The target is a cupin type-2 domain-containing protein.

Target sequence: MYLSAEAIAAMPAEQKTHFLNPLAVRLNKSLGDAGGLKNIGVHIIEVAPGHFSTEFHRHHFEEECIYVLAGSARLRQGNNIHQVGVGDFISCPIDGSAHDLFNNGSETLRCLVIGQRLAQDVSDYPEKGKRLYRNLIGAHKQWDLVAIDDIESIAR

Starting binder sequence: SEEVKEEVKKELREAFEEEVEARGGDPEAYLALFDRAVEEDAGQLKTIISALIAHEDQQVKDLLEYLAEKLFFQGKLELAKQ

Here is the predicted structure of the unmutated complex.
Amino acid sequence: MYLSAEAIAAMPAEQKTHFLNPLAVRLNKSLGDAGGLKNIGVHIIEVAPGHFSTEFHRHHFEEECIYVLAGSARLRQGNNIHQVGVGDFISCPIDGSAHDLFNNGSETLRCLVIGQRLAQDVSDYPEKGKRLYRNLIGAHKQWDLVAIDDIESIAR
Amino acid sequence: SEEVKEEVKKELREAFEEEVEARGGDPEAYLALFDRAVEEDAGQLKTIISALIAHEDQQVKDLLEYLAEKLFFQGKLELAKQ
């Protein structure tokens, strides 16, 4: 599938607000879905000044990367802070580090976001004390959100 | 470690007040919002405290600046609702 820049610009965007962070508000265009991809998520996102791309999180299994197309933001990755701008690349490997982007500027932040789409993943939201279990089995998707303090660990 | 927590809160307040002033706001208008936000989100203080204990001075400075910016924008949105 080929999508011209003009076709992408004409795509309707979906506004998404993260369920754990009311300031994590973005406009989303799924290029991957429009192109018929199933195993790779590819999105254009836009984030207004004063908003986050998402809640500060880490994935246990799905790798992600981000390329900045316009604007600027604060990247928090683990305890490291960077000011990122056009042409910068951010990888989010499975190393235990959480991340988010915060638009601390005056212009819209626009990014290309690419991530794996596995049948299962686990996400931690360390600053909210929550863990999300996602299972894509059969026709129904399951997203089970659990307070980390309520999880009983068993030794094996 | 209560002394470290209170010192981090003091440094964060100072960074927040500087950020508000740098962006043209009145720090007094934001103070109650700052106090409430800090009480409600202790996880961010824990992160700064951990970096301080590990003697990661640049990371502590960067985290304080980041959090001050975040708190300013949150406060601006809350004040706009009033």

Every structure and every effect of a swap described here is a computed prediction, not a measurement.

Which way does predicted affinity move when the binder takes Q to R at position 44 and Q to L at position 74?

Downward, so the starting design remains the incumbent. The binder's Q44, on helix 2, rests against target E127, and its Q74, on helix 3, against target L23. The variant cannot be placed reliably on the target, and neither swap can be singled out.

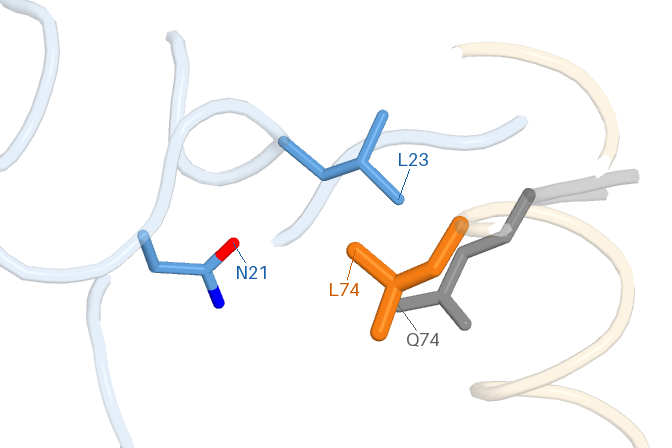
Q to L at position 74 near target N21 and L23, with the old side chain gray, the new one orange and target residues blue. In every panel, a dashed line is a polar contact in that particular model; some don't hold up in repeat predictions, and the text doesn't count them.

How does predicted binding fare with E to R at position 65 and L to E at position 77?

It is severely impaired. On the incumbent's helix 3, E65 forms a salt bridge with target R74 and L77 touches target L23. The variant's pose is uncertain, but facing arginine with arginine and putting a charge beside a leucine could both be costly.

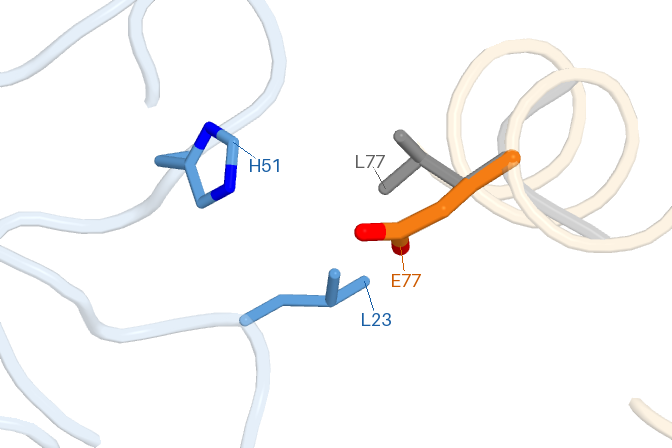
L to E at position 77, overlaid on the incumbent's pose, with target L23 and H51.

If the binder carried L to I at position 63 and Y to L at position 66, would its predicted binding get stronger?

No, it would weaken sharply. On helix 3, L63 meets target N79 and I81, while Y66 lies against target R74, R76 and I81 and hydrogen bonds to D100. No dependable pose emerges. Leucine lacks tyrosine's ring and hydroxyl, a plausible cost, though the swap at 63 may contribute.

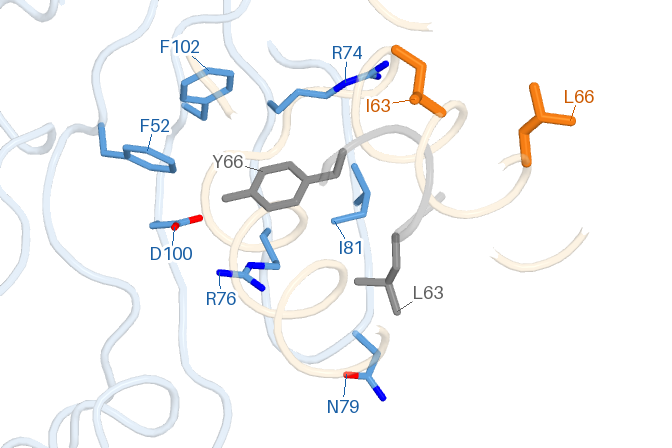
Y to L at position 66 and L to I at position 63, overlaid on the incumbent's pose, with target R74, R76, N79, I81 and D100.

What is the verdict on L to Q at position 63 with F to D at position 73?

Very unfavourable; predicted binding drops steeply. The incumbent's F73, on helix 3, covers target G50, F102 and N104, and its L63 leans on target N79 and I81. The new contacts are unresolved, but both swaps put polar groups at partly hydrophobic sites, which probably suits them poorly.

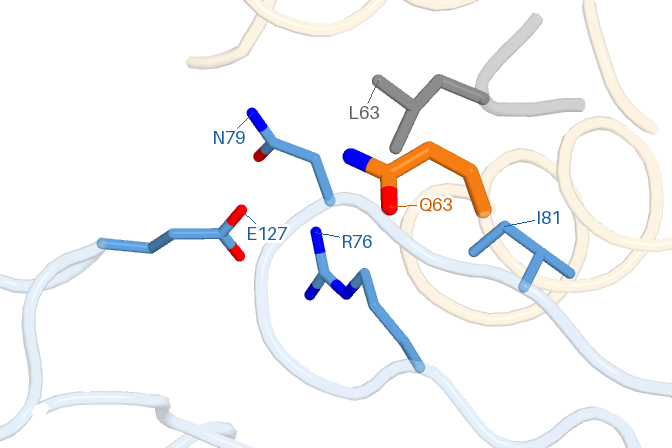
L to Q at position 63, overlaid on the incumbent's pose, with target R76, N79, I81 and E127.

I need a binder predicted to be at least as good as the incumbent. Does I to V at position 49 clear that bar?

No, it falls short. The binder's I49, on helix 2, has no steady target contact, and the variant has no trustworthy pose, so contacts do not explain the loss.

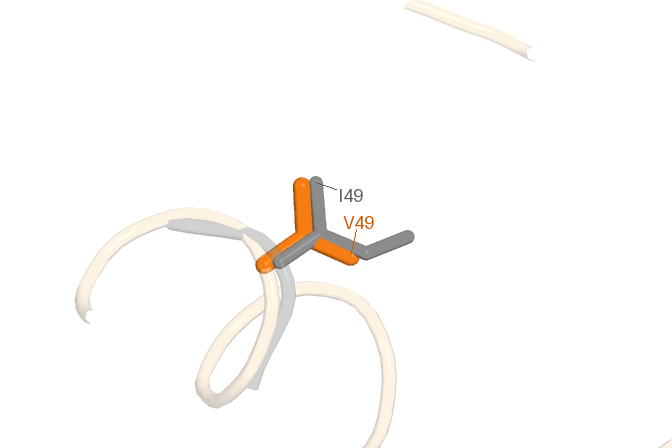
I to V at position 49, with no target residue close enough to draw.

Does R to T at position 23 strengthen or weaken the modelled complex?

It weakens it greatly. R23 reaches from binder helix 1 to hydrogen bond with the backbone of target N104. Threonine is probably too short to span that gap, although where this variant sits is unclear.

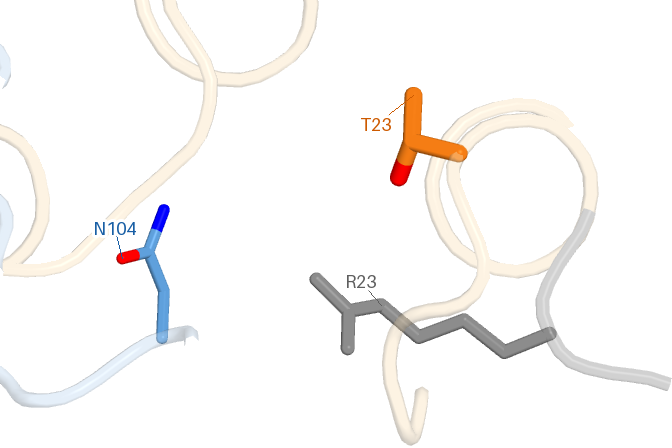
R to T at position 23, overlaid on the incumbent's pose, with target N104.

In which direction does D to V at position 62 move the computed affinity?

Downward. D62, on binder helix 3, sits against target I81. Valine might seem a natural partner for isoleucine, yet the variant finds no convincing placement. Its branched side chain is less suited to a helix, which may outweigh any hydrophobic gain.

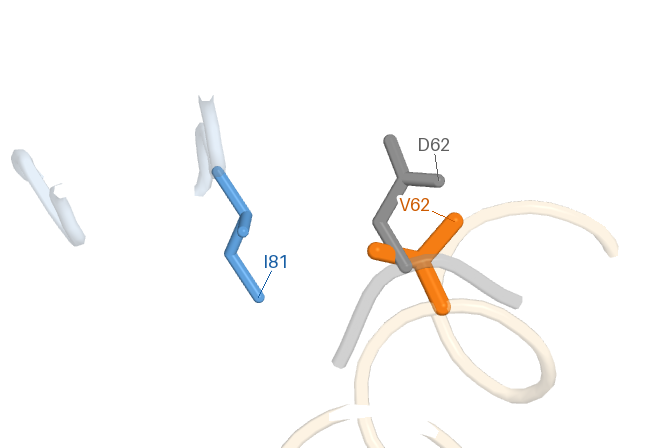
D to V at position 62 beside target I81.

How would you characterise predicted binding with F to H at position 73?

Impaired. The binder's phenylalanine lies across target G50, F102 and N104, whereas histidine's contacts cannot be assigned. Histidine is also aromatic but is smaller and more polar, so this lone swap suggests that the patch prefers a large hydrophobic ring.

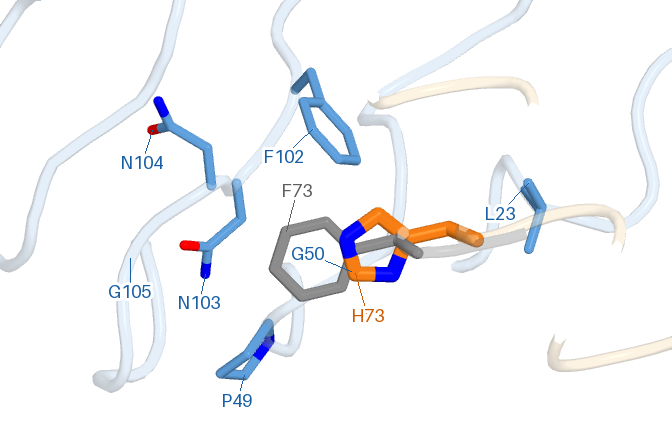
F to H at position 73 among target P49, G50, F102 and N104.

With K to P at position 70 and F to A at position 73, would binding be expected to get stronger?

No, it would be much weaker. The incumbent's K70, on helix 3, touches target F52, and its F73 covers the neighbouring patch around target F102. The variant has no settled pose. Proline may distort the helix and alanine removes the ring, but their effects cannot be separated.

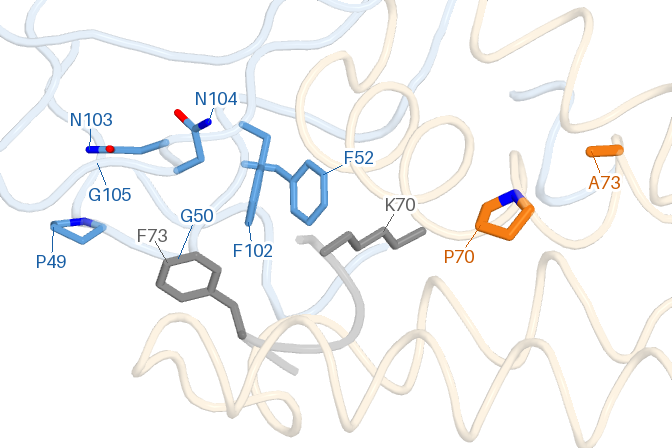
F to A at position 73 and K to P at position 70, overlaid on the incumbent's pose, with target G50, F52, F102 and N104.

What verdict would you give D to N at position 41 with L to A at position 52?

Favourable; predicted binding goes up, and this variant becomes the incumbent, carrying both helix 2 swaps forward. Binder D41 sits near the like charge of target E127, whereas neutral N41 makes no steady target contact. Nor does binder position 52, before or after. Elsewhere, binder Q44 gains contact with target R76 and binder Y66 with target F52, while binder Q59 loses its hydrogen bond to target N80. Relief of repulsion is a reasonable explanation, but neither swap is tested alone.

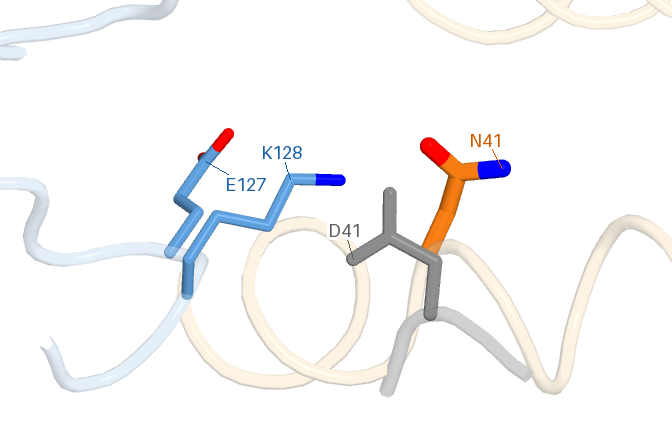
D to N at position 41 near target E127 and K128.

Is a variant with L to A at position 31 and Q to F at position 44 predicted to be at least as good as the incumbent?

Yes, it roughly matches it, though the incumbent stays. Both sites are on helix 2, where position 31 has no steady target contact either way. F44 meets target R76 and E127 just as glutamine does, and binder L63 picks up target I81. Position 44 seems to accept a ring without clear benefit.

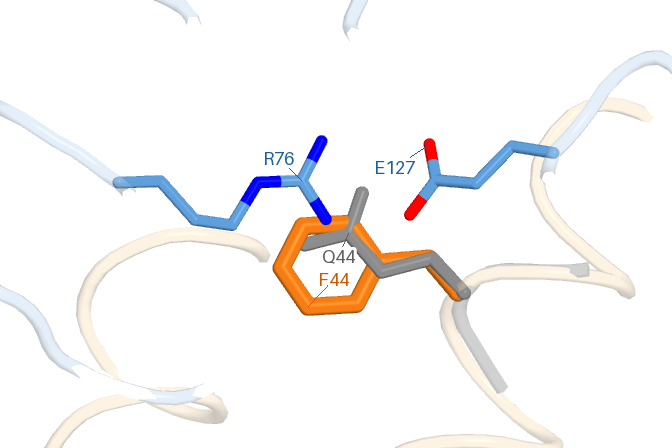
Q to F at position 44 beside target R76 and E127.

Do E to D at position 65 and F to L at position 73 strengthen or weaken the predicted complex?

They weaken it severely. In this incumbent, E65 only grazes target R74, while F73 still covers target G50, F102 and N104. The variant's position is uncertain. Losing the ring fits the other results at 73, though the shorter acid may also matter.

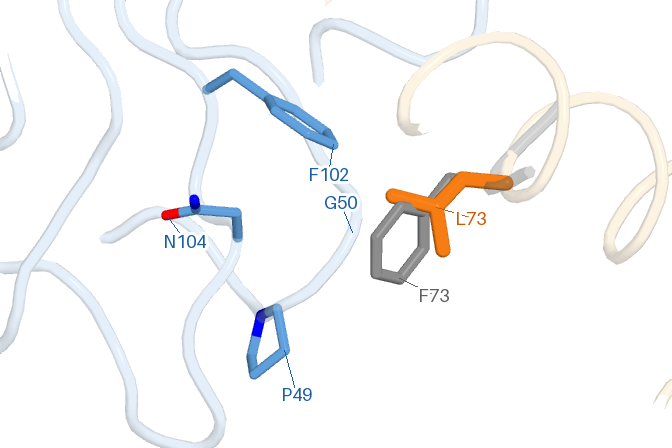
F to L at position 73 with target P49, G50, F102 and N104.

Where does predicted affinity go with V to T at position 4?

Downward. Neither side chain at this helix 1 site makes steady contact with the target, so the interface offers no explanation.

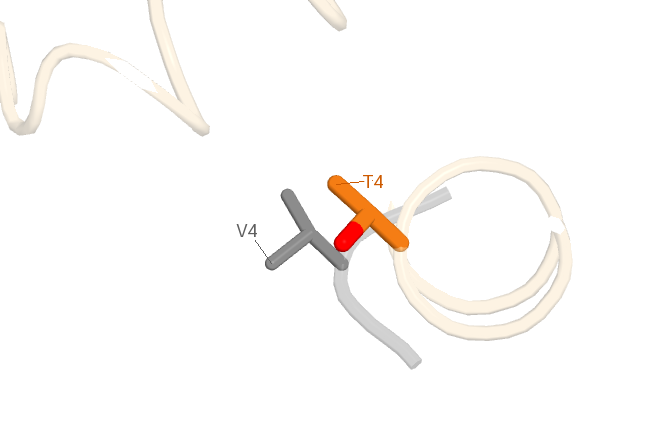
V to T at position 4, with no target residue near enough to show.

What is the computed binding outcome of A to V at position 15?

Impaired binding. Neither residue at this helix 1 site steadily touches the target, yet binder L77 loses its contact with target L23. The added bulk may shift how the binder's helices fit together.

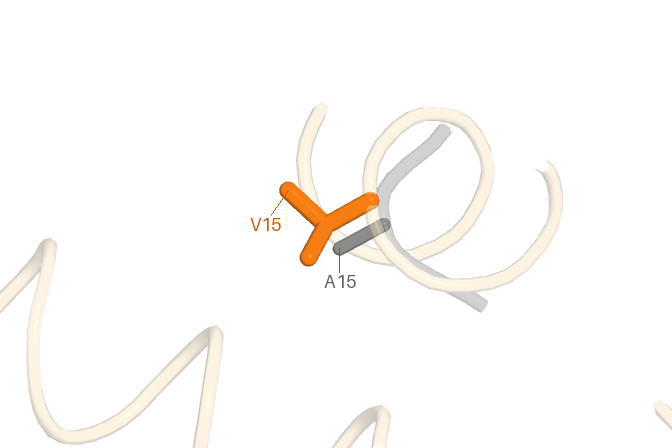
A to V at position 15, with no target residue in drawing range.

If the binder carried Y to N at position 66, would its modelled binding get stronger?

No, it would weaken instead. Y66 touches target F52, R74, R76, I81 and F102 and hydrogen bonds to D100; asparagine keeps only R74 and I81. Binder E69 gains contact with target F102, but binder R23 loses its bond to target N104 and binder L63 leaves target N79. The small amide apparently cannot fill the ring's place.

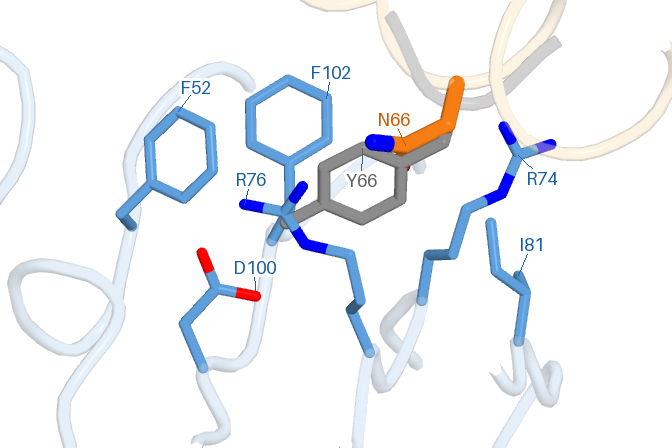
Y to N at position 66 among target F52, R74, R76, I81, D100 and F102.

How would you judge L to Y at position 63 with E to L at position 69?

Very unfavourable; expected binding falls a long way. The incumbent's L63 touches target N79, and its E69, on helix 3, makes a salt bridge with target R74 and a hydrogen bond with target N104. Leucine's side chain can form neither, and tyrosine may crowd its site, but without a reliable pose both causes remain conjecture.

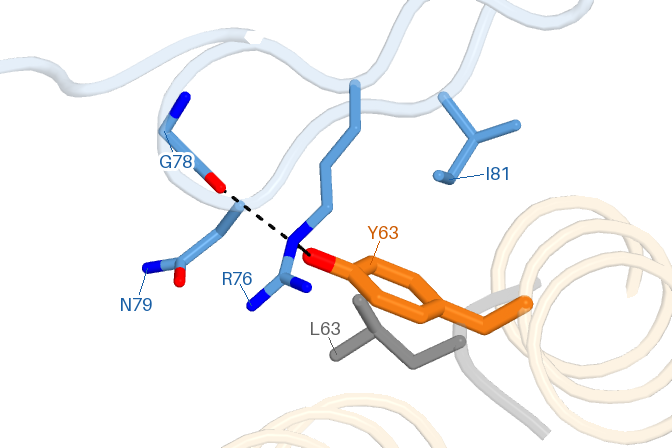
L to Y at position 63 near target R76, G78, N79 and I81.

Does a variant with E to R at position 65 and Y to F at position 66 at least equal the incumbent's predicted binding?

No, it falls far short. Where binder E65 brushes target R74, R65 brings a like charge close. F66 keeps the ring's contacts but loses the hydrogen bond to target D100. Binder Q44 and L63 also leave target R76 and N79 respectively, and binder L77 moves from target L23 to H51. Repulsion and the missing hydroxyl may both contribute.

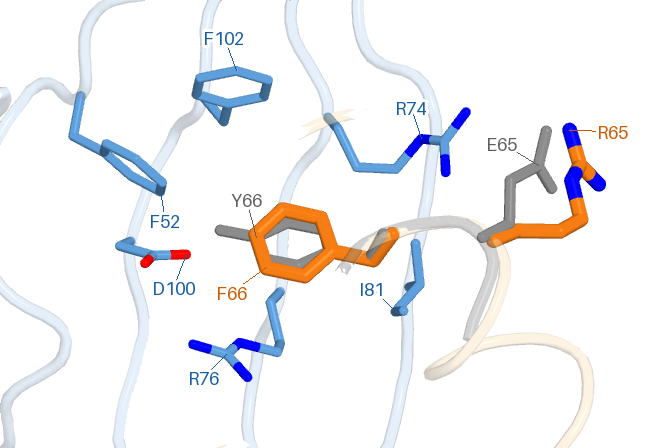
Y to F at position 66 and E to R at position 65, with target R74, R76, I81, D100 and F102.

Is the computed complex stronger or weaker with A to L at position 37?

Weaker. This helix 2 site has no steady target contact with either side chain, so the contacts leave the result unexplained.

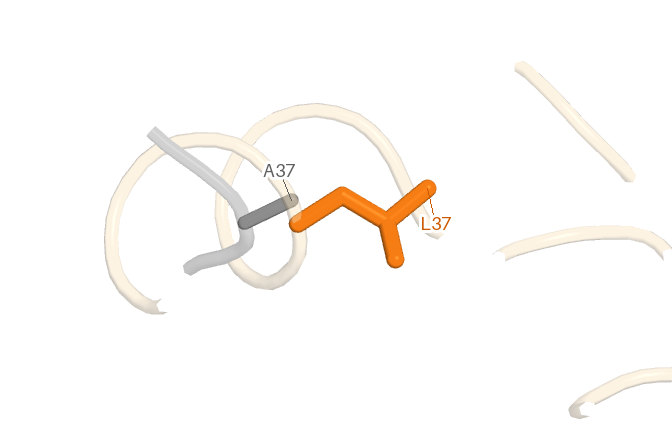
A to L at position 37, with no target residue close enough to appear.

Which way does K to I at position 70 move the predicted affinity?

Sharply upward, making this variant the incumbent. Binder K70 touches only target F52, while I70 fits against both F52 and F102. Binder L63 gains target I81, although binder Y66 loses target F52 and binder L77 loses target L23. An uncharged, hydrophobic side chain probably suits the two aromatic rings better than lysine does.

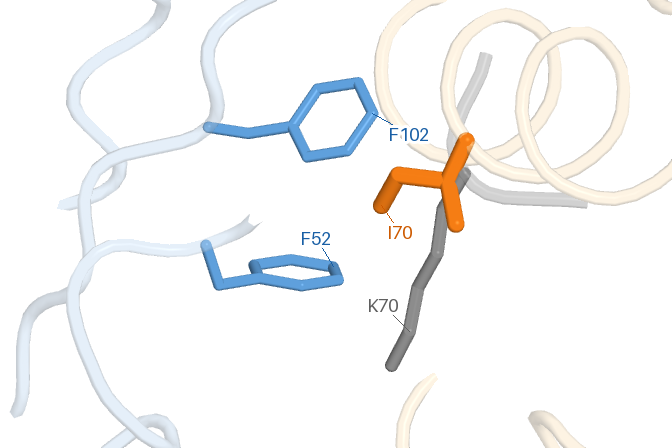
K to I at position 70 beside target F52 and F102.

Which design comes out best overall?

The one combining D to N at position 41, L to A at position 52 and K to I at position 70. It is predicted to bind far better than the start, with a confidently modelled interface.

Final binder sequence: SEEVKEEVKKELREAFEEEVEARGGDPEAYLALFDRAVEENAGQLKTIISAAIAHEDQQVKDLLEYLAEILFFQGKLELAKQ

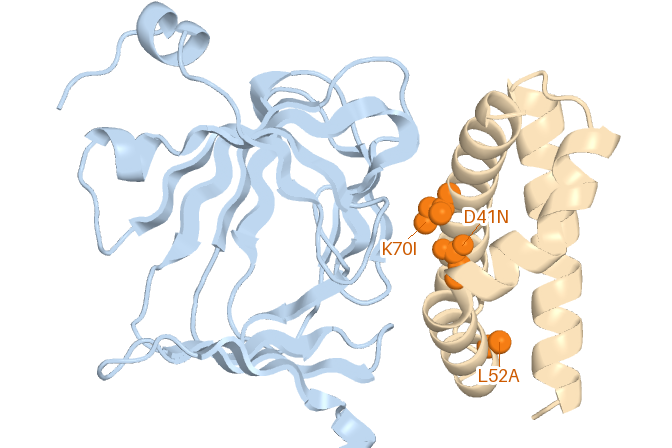
The whole final complex, with the target pale blue, the binder pale orange and side chains that differ from the start as orange spheres.

What does this target want from a binder?

The predictions favour an interface carried mainly by binder helix 3. They favour tyrosine at 66, with its ring against target R74, R76, I81 and F102 and its hydroxyl bonded to D100; isoleucine at 70 against target F52 and F102; and phenylalanine at 73 over target P49, G50, F102 and N104. Around these, they prefer a long arginine at 23 to reach the backbone of target N104, and aspartate over valine at 62. Paired swaps give more tentative support to leucine at 63, glutamate at 69 opposite target R74, and a neutral residue at 41.

The predictions argue against smaller or more polar replacements for the rings at 66 and 73 and, less certainly, against a positive charge at 65 or proline within helix 3. They also counsel care away from the interface, since lone swaps at binder positions 4, 15, 37 and 49 all lower computed binding.